# Side-chain chemistry of a minibinder against CcmA

This site on the heme ABC exporter ATP-binding protein CcmA, from Eisenbacteria bacterium, mixes leucines and aromatic rings with charged arginines and exposed backbone. A binder must cover nonpolar surface while accommodating groups that water would otherwise solvate.

Target sequence: MSLGRGRADSPAVILRADAVRKRFDERTVLAGASLTLSPGDVVFLSGANGSGKTTFARILATLLPPDDGEVLLDDEPVGEHRRAARRAIGFATHQPLLYSGLTPLENLEFFGRLAAVAGAAATASALLERFGLTAFANTPLATFSRGMLQRVVLSRALLGNPRVLILDEPYAGLDTEGVSALNAIIGECRARGAATLLIGHDRDRAAGVTTRAARLDRGRIEAE

Starting 64-residue minibinder: DPRKYLEELKELLKENPDDPEKSMKNFIDIYWEFYIEVFDSNTEETQKIQKEFYELFKDIMKKL

In silico complex, binder last:
Amino acid sequence: MSLGRGRADSPAVILRADAVRKRFDERTVLAGASLTLSPGDVVFLSGANGSGKTTFARILATLLPPDDGEVLLDDEPVGEHRRAARRAIGFATHQPLLYSGLTPLENLEFFGRLAAVAGAAATASALLERFGLTAFANTPLATFSRGMLQRVVLSRALLGNPRVLILDEPYAGLDTEGVSALNAIIGECRARGAATLLIGHDRDRAAGVTTRAARLDRGRIEAE
Amino acid sequence: DPRKYLEELKELLKENPDDPEKSMKNFIDIYWEFYIEVFDSNTEETQKIQKEFYELFKDIMKKL
């Protein structure tokens, strides 16, 4: 029994999706998807293209409401505590809105202020260095390659020192050094008790950091 | 129409011209609604709207 059981200072679950359902018009995308993320989890979620993985990630990140079921952060529904949930959850996707006329630093400072992150400027600089972007810190994003943009997106997800990371296809566009940097950071987050959900197809790149795996199939999530 | 969020914010800012902390709170709430609607839609139009939001953000930050 790991769900909801309290110990003095080690909660059993940080984020829980409970029987999440989602439809778009006549198409059911999620049909009762459940998942728990506990301190130190690094879960790799696989599934075929169109299986609902991105929809599930968006629901967990509070960017899309479920039609039924619920998402709980510290046993409280995220829909009733969206500002607190957004501060606790870092989210990366492969096509995020970033203001292309700004530099990486300006983008990160803007989003850090939106999330009420203390010390965002210093944290942003450190993350850009970890991802090898220091030389481009003052260059507008409009000229960035796909891999460079992915590193900025990952930096944004990490900016608030989140308790939960939801990373949708985070390895896309990364070279070997980018993959190494991301995996090292995931390991550091795990060591401090954060939980990570890795969504994608590239299980081999995540193998060194993953603690367990699951698969989304026909709108439901099963352990692998 | 995602431009509606920018119009709504401008009205809220007029209501609280001498309270930058409240203006920032209103900015954050409205910008999140805009962001949720367009986060997959990185077009020239959303970039223009984002630029206008950013200019308002800078104006509020100068007062904080």

All structures and outcomes here are computed, so experiments might show something different. Each step edits the parent, meaning the best binder so far.

## Step 1

With tyrosine 31 to glutamate, tyrosine 35 to methionine and phenylalanine 57 to aspartate, the predicted interaction is far weaker than the parent's. The original rings cover target residues including Leu97, Phe110 and Leu114. The variant cannot be placed reliably, but carboxylates plausibly suit this nonpolar surface poorly. The parent stays.

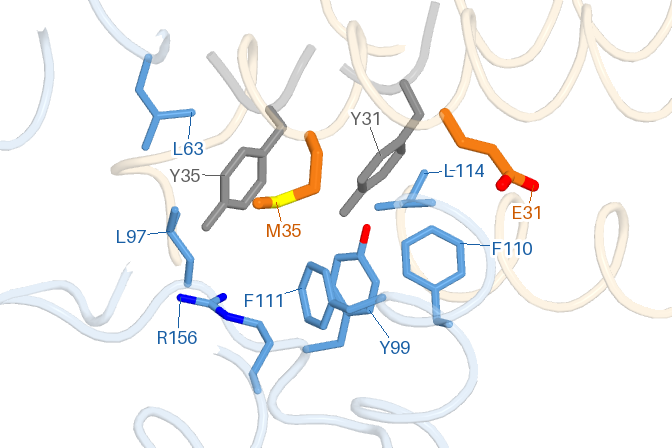
Tyrosine 35 to methionine and tyrosine 31 to glutamate (old side chains gray, new orange), with target Leu97, Phe110, Leu114 and Arg156 (blue). Here and below, any dashes link polar atoms that lie close in one sampled model; the text follows the consensus of the predictions, so the two can differ.

## Step 2

Carrying isoleucine 28 to leucine, aspartate 40 to asparagine and leucine 64 to arginine, the binder is predicted to underperform the parent severely. Binder position 40 loses its salt bridge to target Arg58, and binder Phe39 its backbone hydrogen bond to target Leu97. Neither loss is isolated as the cause, and the edits are dropped.

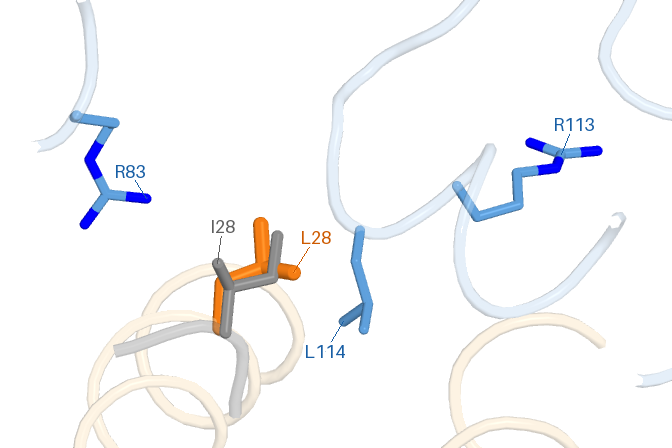
Isoleucine 28 to leucine, with target Arg83, Arg113 and Leu114.

## Step 3

Phenylalanine 27 to leucine, glutamine 50 to methionine and phenylalanine 57 to tyrosine are together expected to raise affinity. Where Gln50 meets only target Tyr99, the flexible, nonpolar Met50 also reaches Leu97 and Leu98. This may outweigh the looser fit of binder Leu27, while Tyr57 preserves its predecessor's contacts. All three edits carry forward.

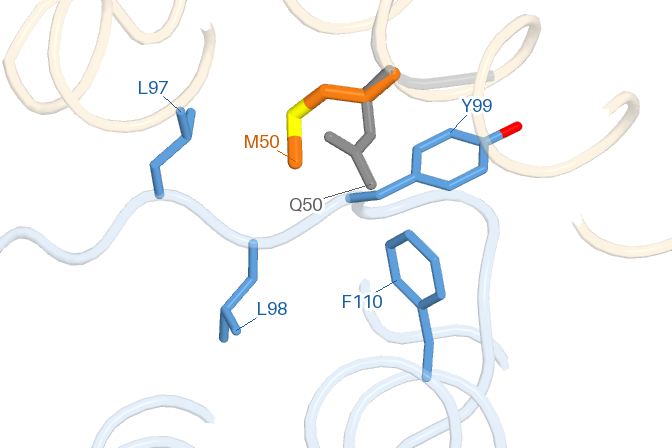
Glutamine 50 to methionine, with target Leu97, Leu98 and Tyr99.

## Step 4

Predicted affinity after isoleucine 28 to valine, tyrosine 31 to phenylalanine and threonine 46 to valine is essentially unaltered. Phe31 adds target Phe111 to its partners, while Val28 gives up target Arg113 and Val46 only grazes target Leu97. These small changes may cancel, and the parent is retained.

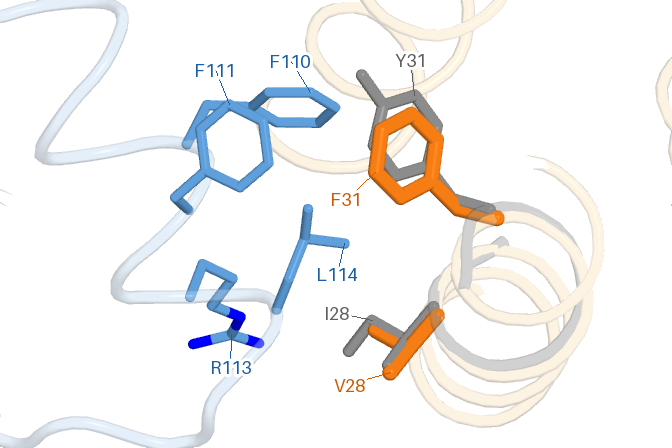
Tyrosine 31 to phenylalanine and isoleucine 28 to valine, with target Phe110, Phe111 and Leu114.

## Step 5

The modelled interaction of the variant with tyrosine 31 to isoleucine, threonine 46 to valine and methionine 61 to glutamate loses strength. Ile31 still touches target Phe110 and Leu114, though perhaps less fully than a ring. Glu61 abandons methionine's contact with target Arg113 despite their opposite charges. Nothing is kept.

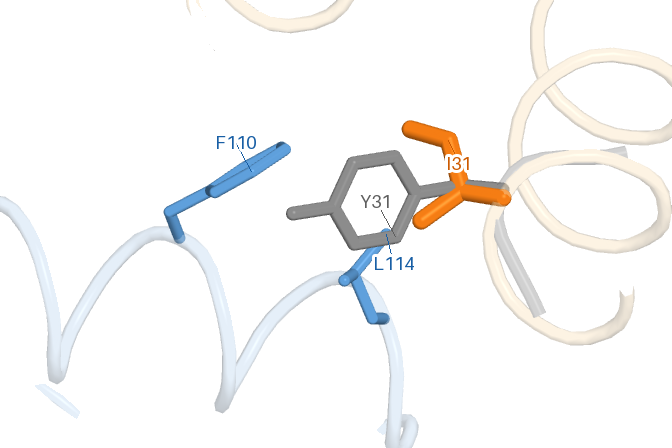
Tyrosine 31 to isoleucine, with target Phe110 and Leu114.

## Step 6

With aspartate 40 to glutamine, asparagine 42 to arginine and glutamine 47 to leucine, the binder is predicted to roughly match the parent. The salt bridge to target Arg58 disappears, as do Gln47's hydrogen bonds to target Leu98 and Ser100. Arg42 may compensate by bonding to the target backbone at Gln95 and Pro96. The parent stands.

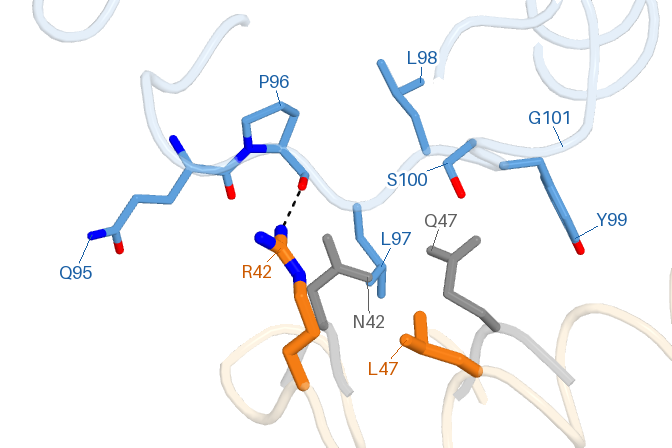
Asparagine 42 to arginine and glutamine 47 to leucine, with target Gln95 through Gly101.

## Step 7

Methionine 24 to tryptophan, tyrosine 31 to phenylalanine and aspartate 40 to glutamate are expected to increase affinity. The broad Trp24 ring spans target Arg113 and now Leu114, Phe31 gains target Phe111, and Glu40 keeps the salt bridge. Binder Phe39 recovers its backbone bond to target Leu97, lost in step 3. Phe31 brings no net gain in step 4, so the combination probably matters. This variant becomes the parent.

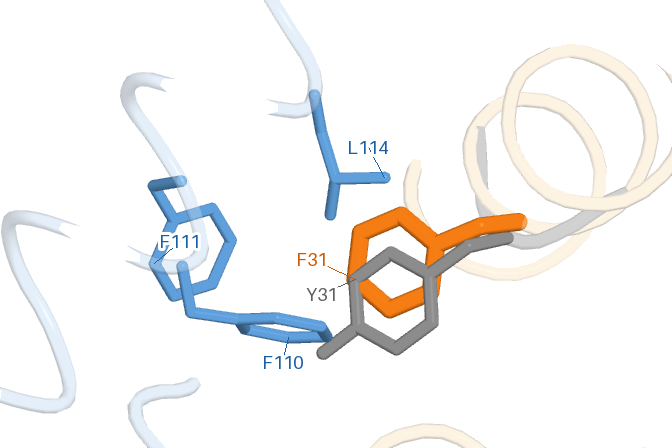
Tyrosine 31 to phenylalanine, with target Phe110, Phe111 and Leu114.

## Step 8

Computed affinity with isoleucine 36 to serine, methionine 50 to asparagine and methionine 61 to leucine is badly compromised. Short, polar Asn50 loses nearly all of methionine's packing against target Leu97, Tyr99 and Phe111. A new hydrogen bond from Ser36 to target Arg86 apparently cannot compensate. The edits are discarded.

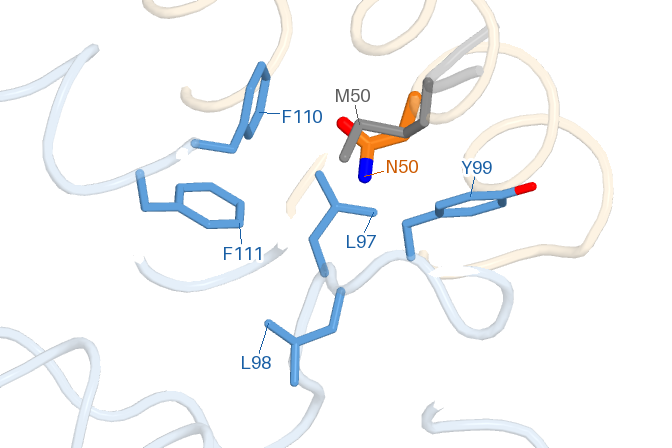
Methionine 50 to asparagine, with target Leu97, Tyr99 and Phe111.

## Step 9

After phenylalanine 39 to glutamate, serine 41 to methionine and asparagine 42 to leucine, the predicted interaction weakens. Glu39 takes over the salt bridge to target Arg58 from binder Glu40, forfeiting packing against target Leu63 and the backbone bond to Leu97. Relocating an ion pair seems a poor return for the ring, and the parent remains.

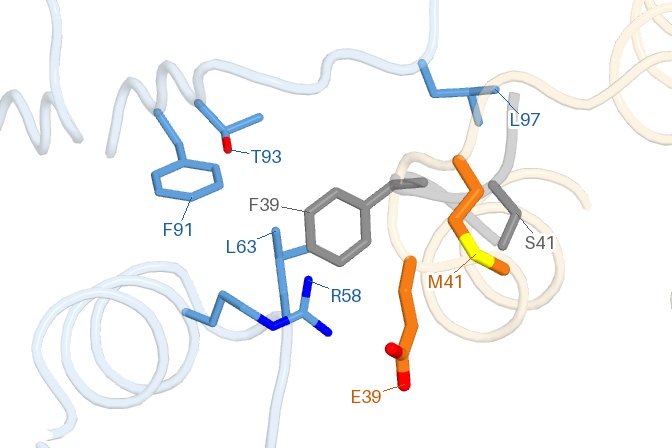
Phenylalanine 39 to glutamate and serine 41 to methionine, with target Arg58, Leu63 and Leu97.

## Step 10

With isoleucine 28 to valine, tryptophan 32 to glutamate and methionine 61 to threonine, the binder is predicted to outbind the parent. Trp32 lies against target Arg86 and Leu114, whereas Glu32 forms salt bridges with target Arg83 and Arg86. Binder Val28 and Leu27 also settle onto target Leu114. Both charge pairing and repacking may contribute, and all three edits are adopted.

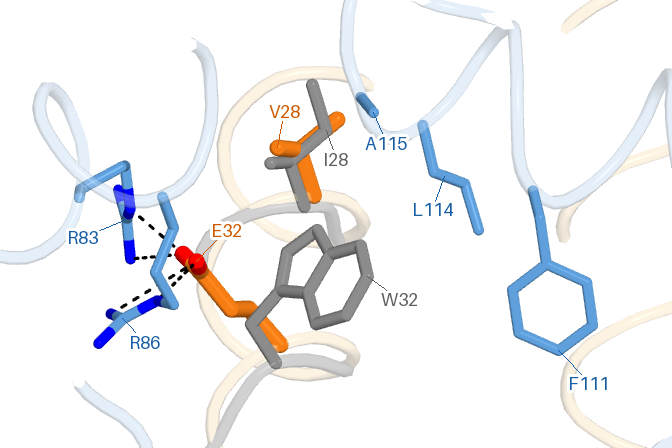
Tryptophan 32 to glutamate and isoleucine 28 to valine, with target Arg83, Arg86 and Leu114.

## Step 11

Glutamate 32 to phenylalanine, phenylalanine 39 to tryptophan and phenylalanine 53 to valine are expected to lower affinity sharply. Phe32 touches target Arg83 and Arg86 without pairing their charges, and bulkier Trp39 reaches target Arg156, which loses packing with binder Tyr35. Phe53 has no stable target contact and may instead support the binder's fold. The parent is kept.

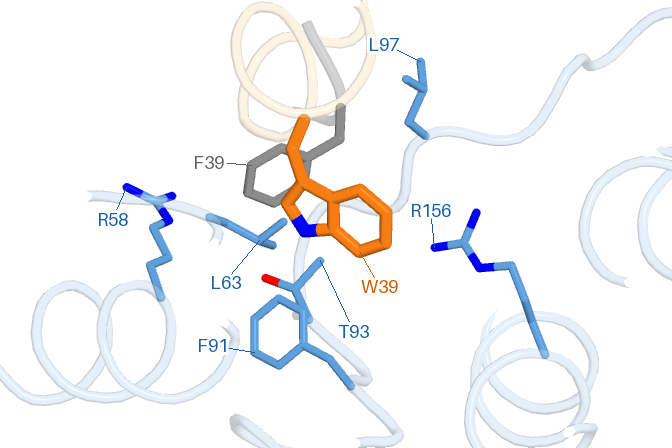
Phenylalanine 39 to tryptophan, with target Leu63, Phe91, Thr93 and Arg156.

## Step 12

Modelled affinity for tyrosine 35 to valine, serine 41 to threonine and lysine 51 to glutamine is reduced. Tyr35 packs against target Leu97, Phe111 and Arg156 and hydrogen-bonds to Arg156 and the Leu97 backbone; valine retains only the Leu97 packing. The other edited positions keep their contacts, making tyrosine's removal the likeliest cause. None carries forward.

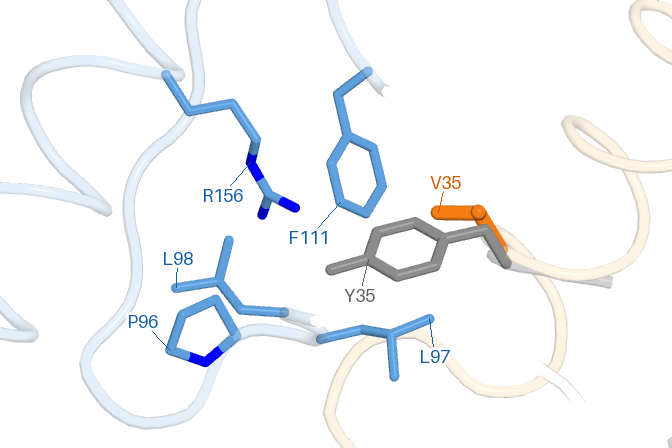
Tyrosine 35 to valine, with target Leu97, Phe111 and Arg156.

## Step 13

With phenylalanine 31 to glutamate, glutamate 40 to glutamine and phenylalanine 53 to aspartate, the computed interaction becomes far weaker. Glu31 loses target Phe110 and Phe111, suggesting again that charge is unwelcome there. Gln40 trades its salt bridge for a bond to the target Leu63 backbone, and Asp53 may destabilize the binder. The parent stays.

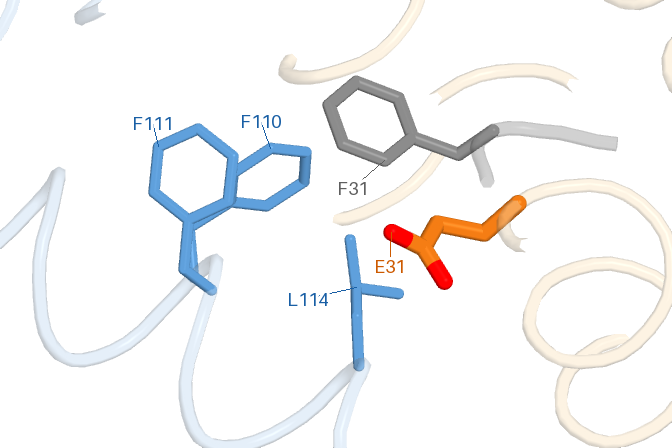
Phenylalanine 31 to glutamate, with target Phe110, Phe111 and Leu114.

## Step 14

Given leucine 27 to phenylalanine, glutamate 40 to aspartate and methionine 50 to glutamine, the binder is predicted to underperform the parent. Phe27 adds target Phe110 and Asp40 keeps the salt bridge, but Gln50 loses target Leu97 and Phe111. That lost packing plausibly matters, alongside the loss of binder Phe39's backbone bond. These reversions are dropped.

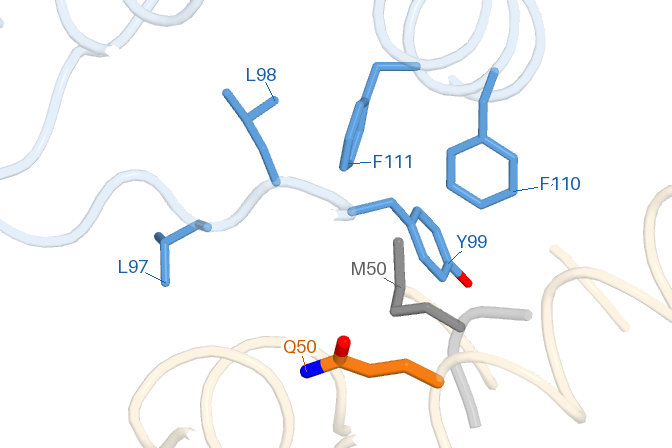
Methionine 50 to glutamine, with target Leu97, Tyr99 and Phe111.

## Step 15

Glutamate 32 to glutamine, glutamine 47 to tyrosine and methionine 50 to tyrosine are expected to reduce affinity greatly. Both tyrosines pack along target Leu97 to Tyr99, yet the binder loses Glu32's salt bridges, Gln47's hydrogen bonds and Phe39's backbone bond. The larger rings may displace their neighbors. The parent is unchanged.

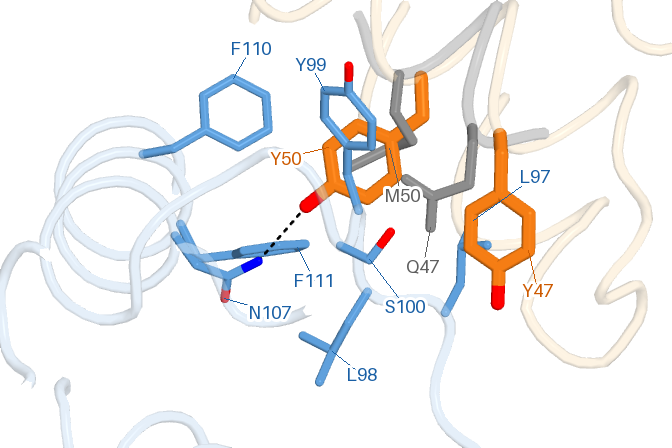
Methionine 50 to tyrosine and glutamine 47 to tyrosine, with target Leu97, Tyr99 and Asn107.

## Step 16

Predicted affinity with isoleucine 36 to alanine, phenylalanine 39 to tyrosine and glutamate 40 to glutamine is about the same. Tyr39 preserves the ring's contacts and hydrogen-bonds to target Arg58, while Gln40 bonds to target Thr93 and the His94 backbone. These may offset the lost salt bridge and Ala36's sparser packing. The edits are not adopted.

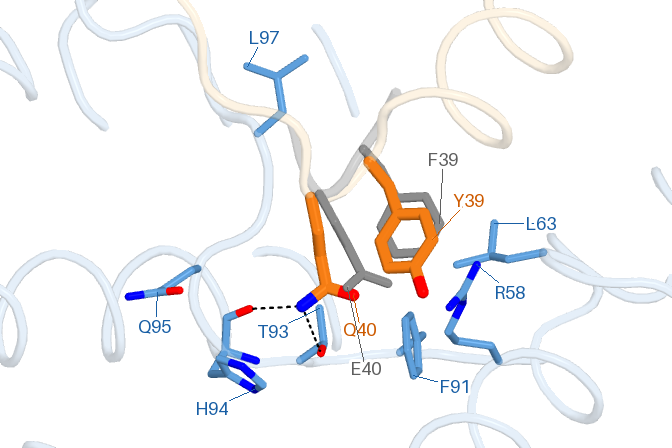
Phenylalanine 39 to tyrosine and glutamate 40 to glutamine, with target Arg58, Thr93 and His94.

## Step 17

After aspartate 29 to glutamate, glutamate 32 to isoleucine and serine 41 to aspartate, the modelled interaction roughly keeps its strength. Glu29 maintains a salt bridge to target Arg83, but Ile32 loses its predecessor's bridges and merely brushes target Arg86. The contacts do not explain this tolerance. The parent stands.

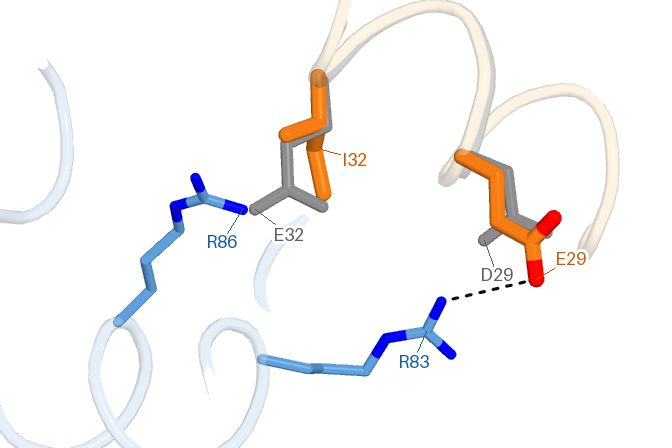
Glutamate 32 to isoleucine and aspartate 29 to glutamate, with target Arg83 and Arg86.

## What the target wants

The best design combines steps 3, 7 and 10. It is predicted to bind far better than the start, through a confidently modelled interface.

Final sequence: DPRKYLEELKELLKENPDDPEKSWKNLVDIFEEFYIEVFESNTEETQKIMKEFYELYKDITKKL

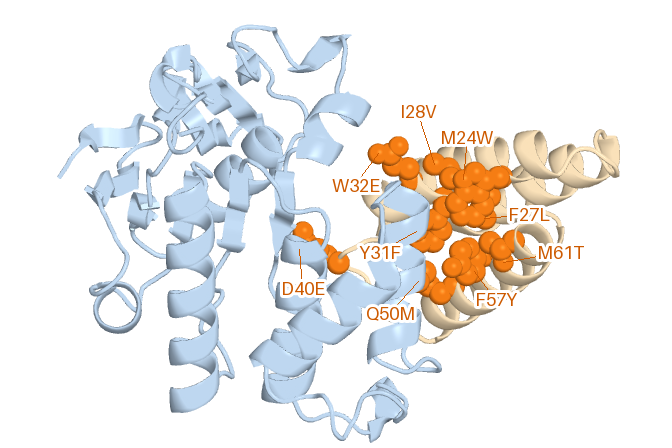
The final complex, with the target pale blue, the binder pale orange and side chains that differ from the start as orange spheres.

The predictions favor a nonpolar center, although no edit is tested alone. On the binder's second helix, they favor phenylalanine or tyrosine at 31 against target Phe110 and Leu114, with Trp24, Leu27 and Val28 nearby, and tyrosine at 35 to combine packing with hydrogen bonds. Binder loop position 39 suits phenylalanine or tyrosine, and position 50 on the third helix suits methionine against target Leu97, Tyr99 and Phe111.

Around this center, acids at binder positions 29, 32 and 40 complement target Arg83, Arg86 and Arg58, though the bridges from 32 and 40 are dispensable in some combinations. The predictions disfavor designs with acids at binder positions 31 or 39, nonaromatic residues at 35, tryptophan at 39, amides or tyrosine at 50, or valine or aspartate replacing Phe53.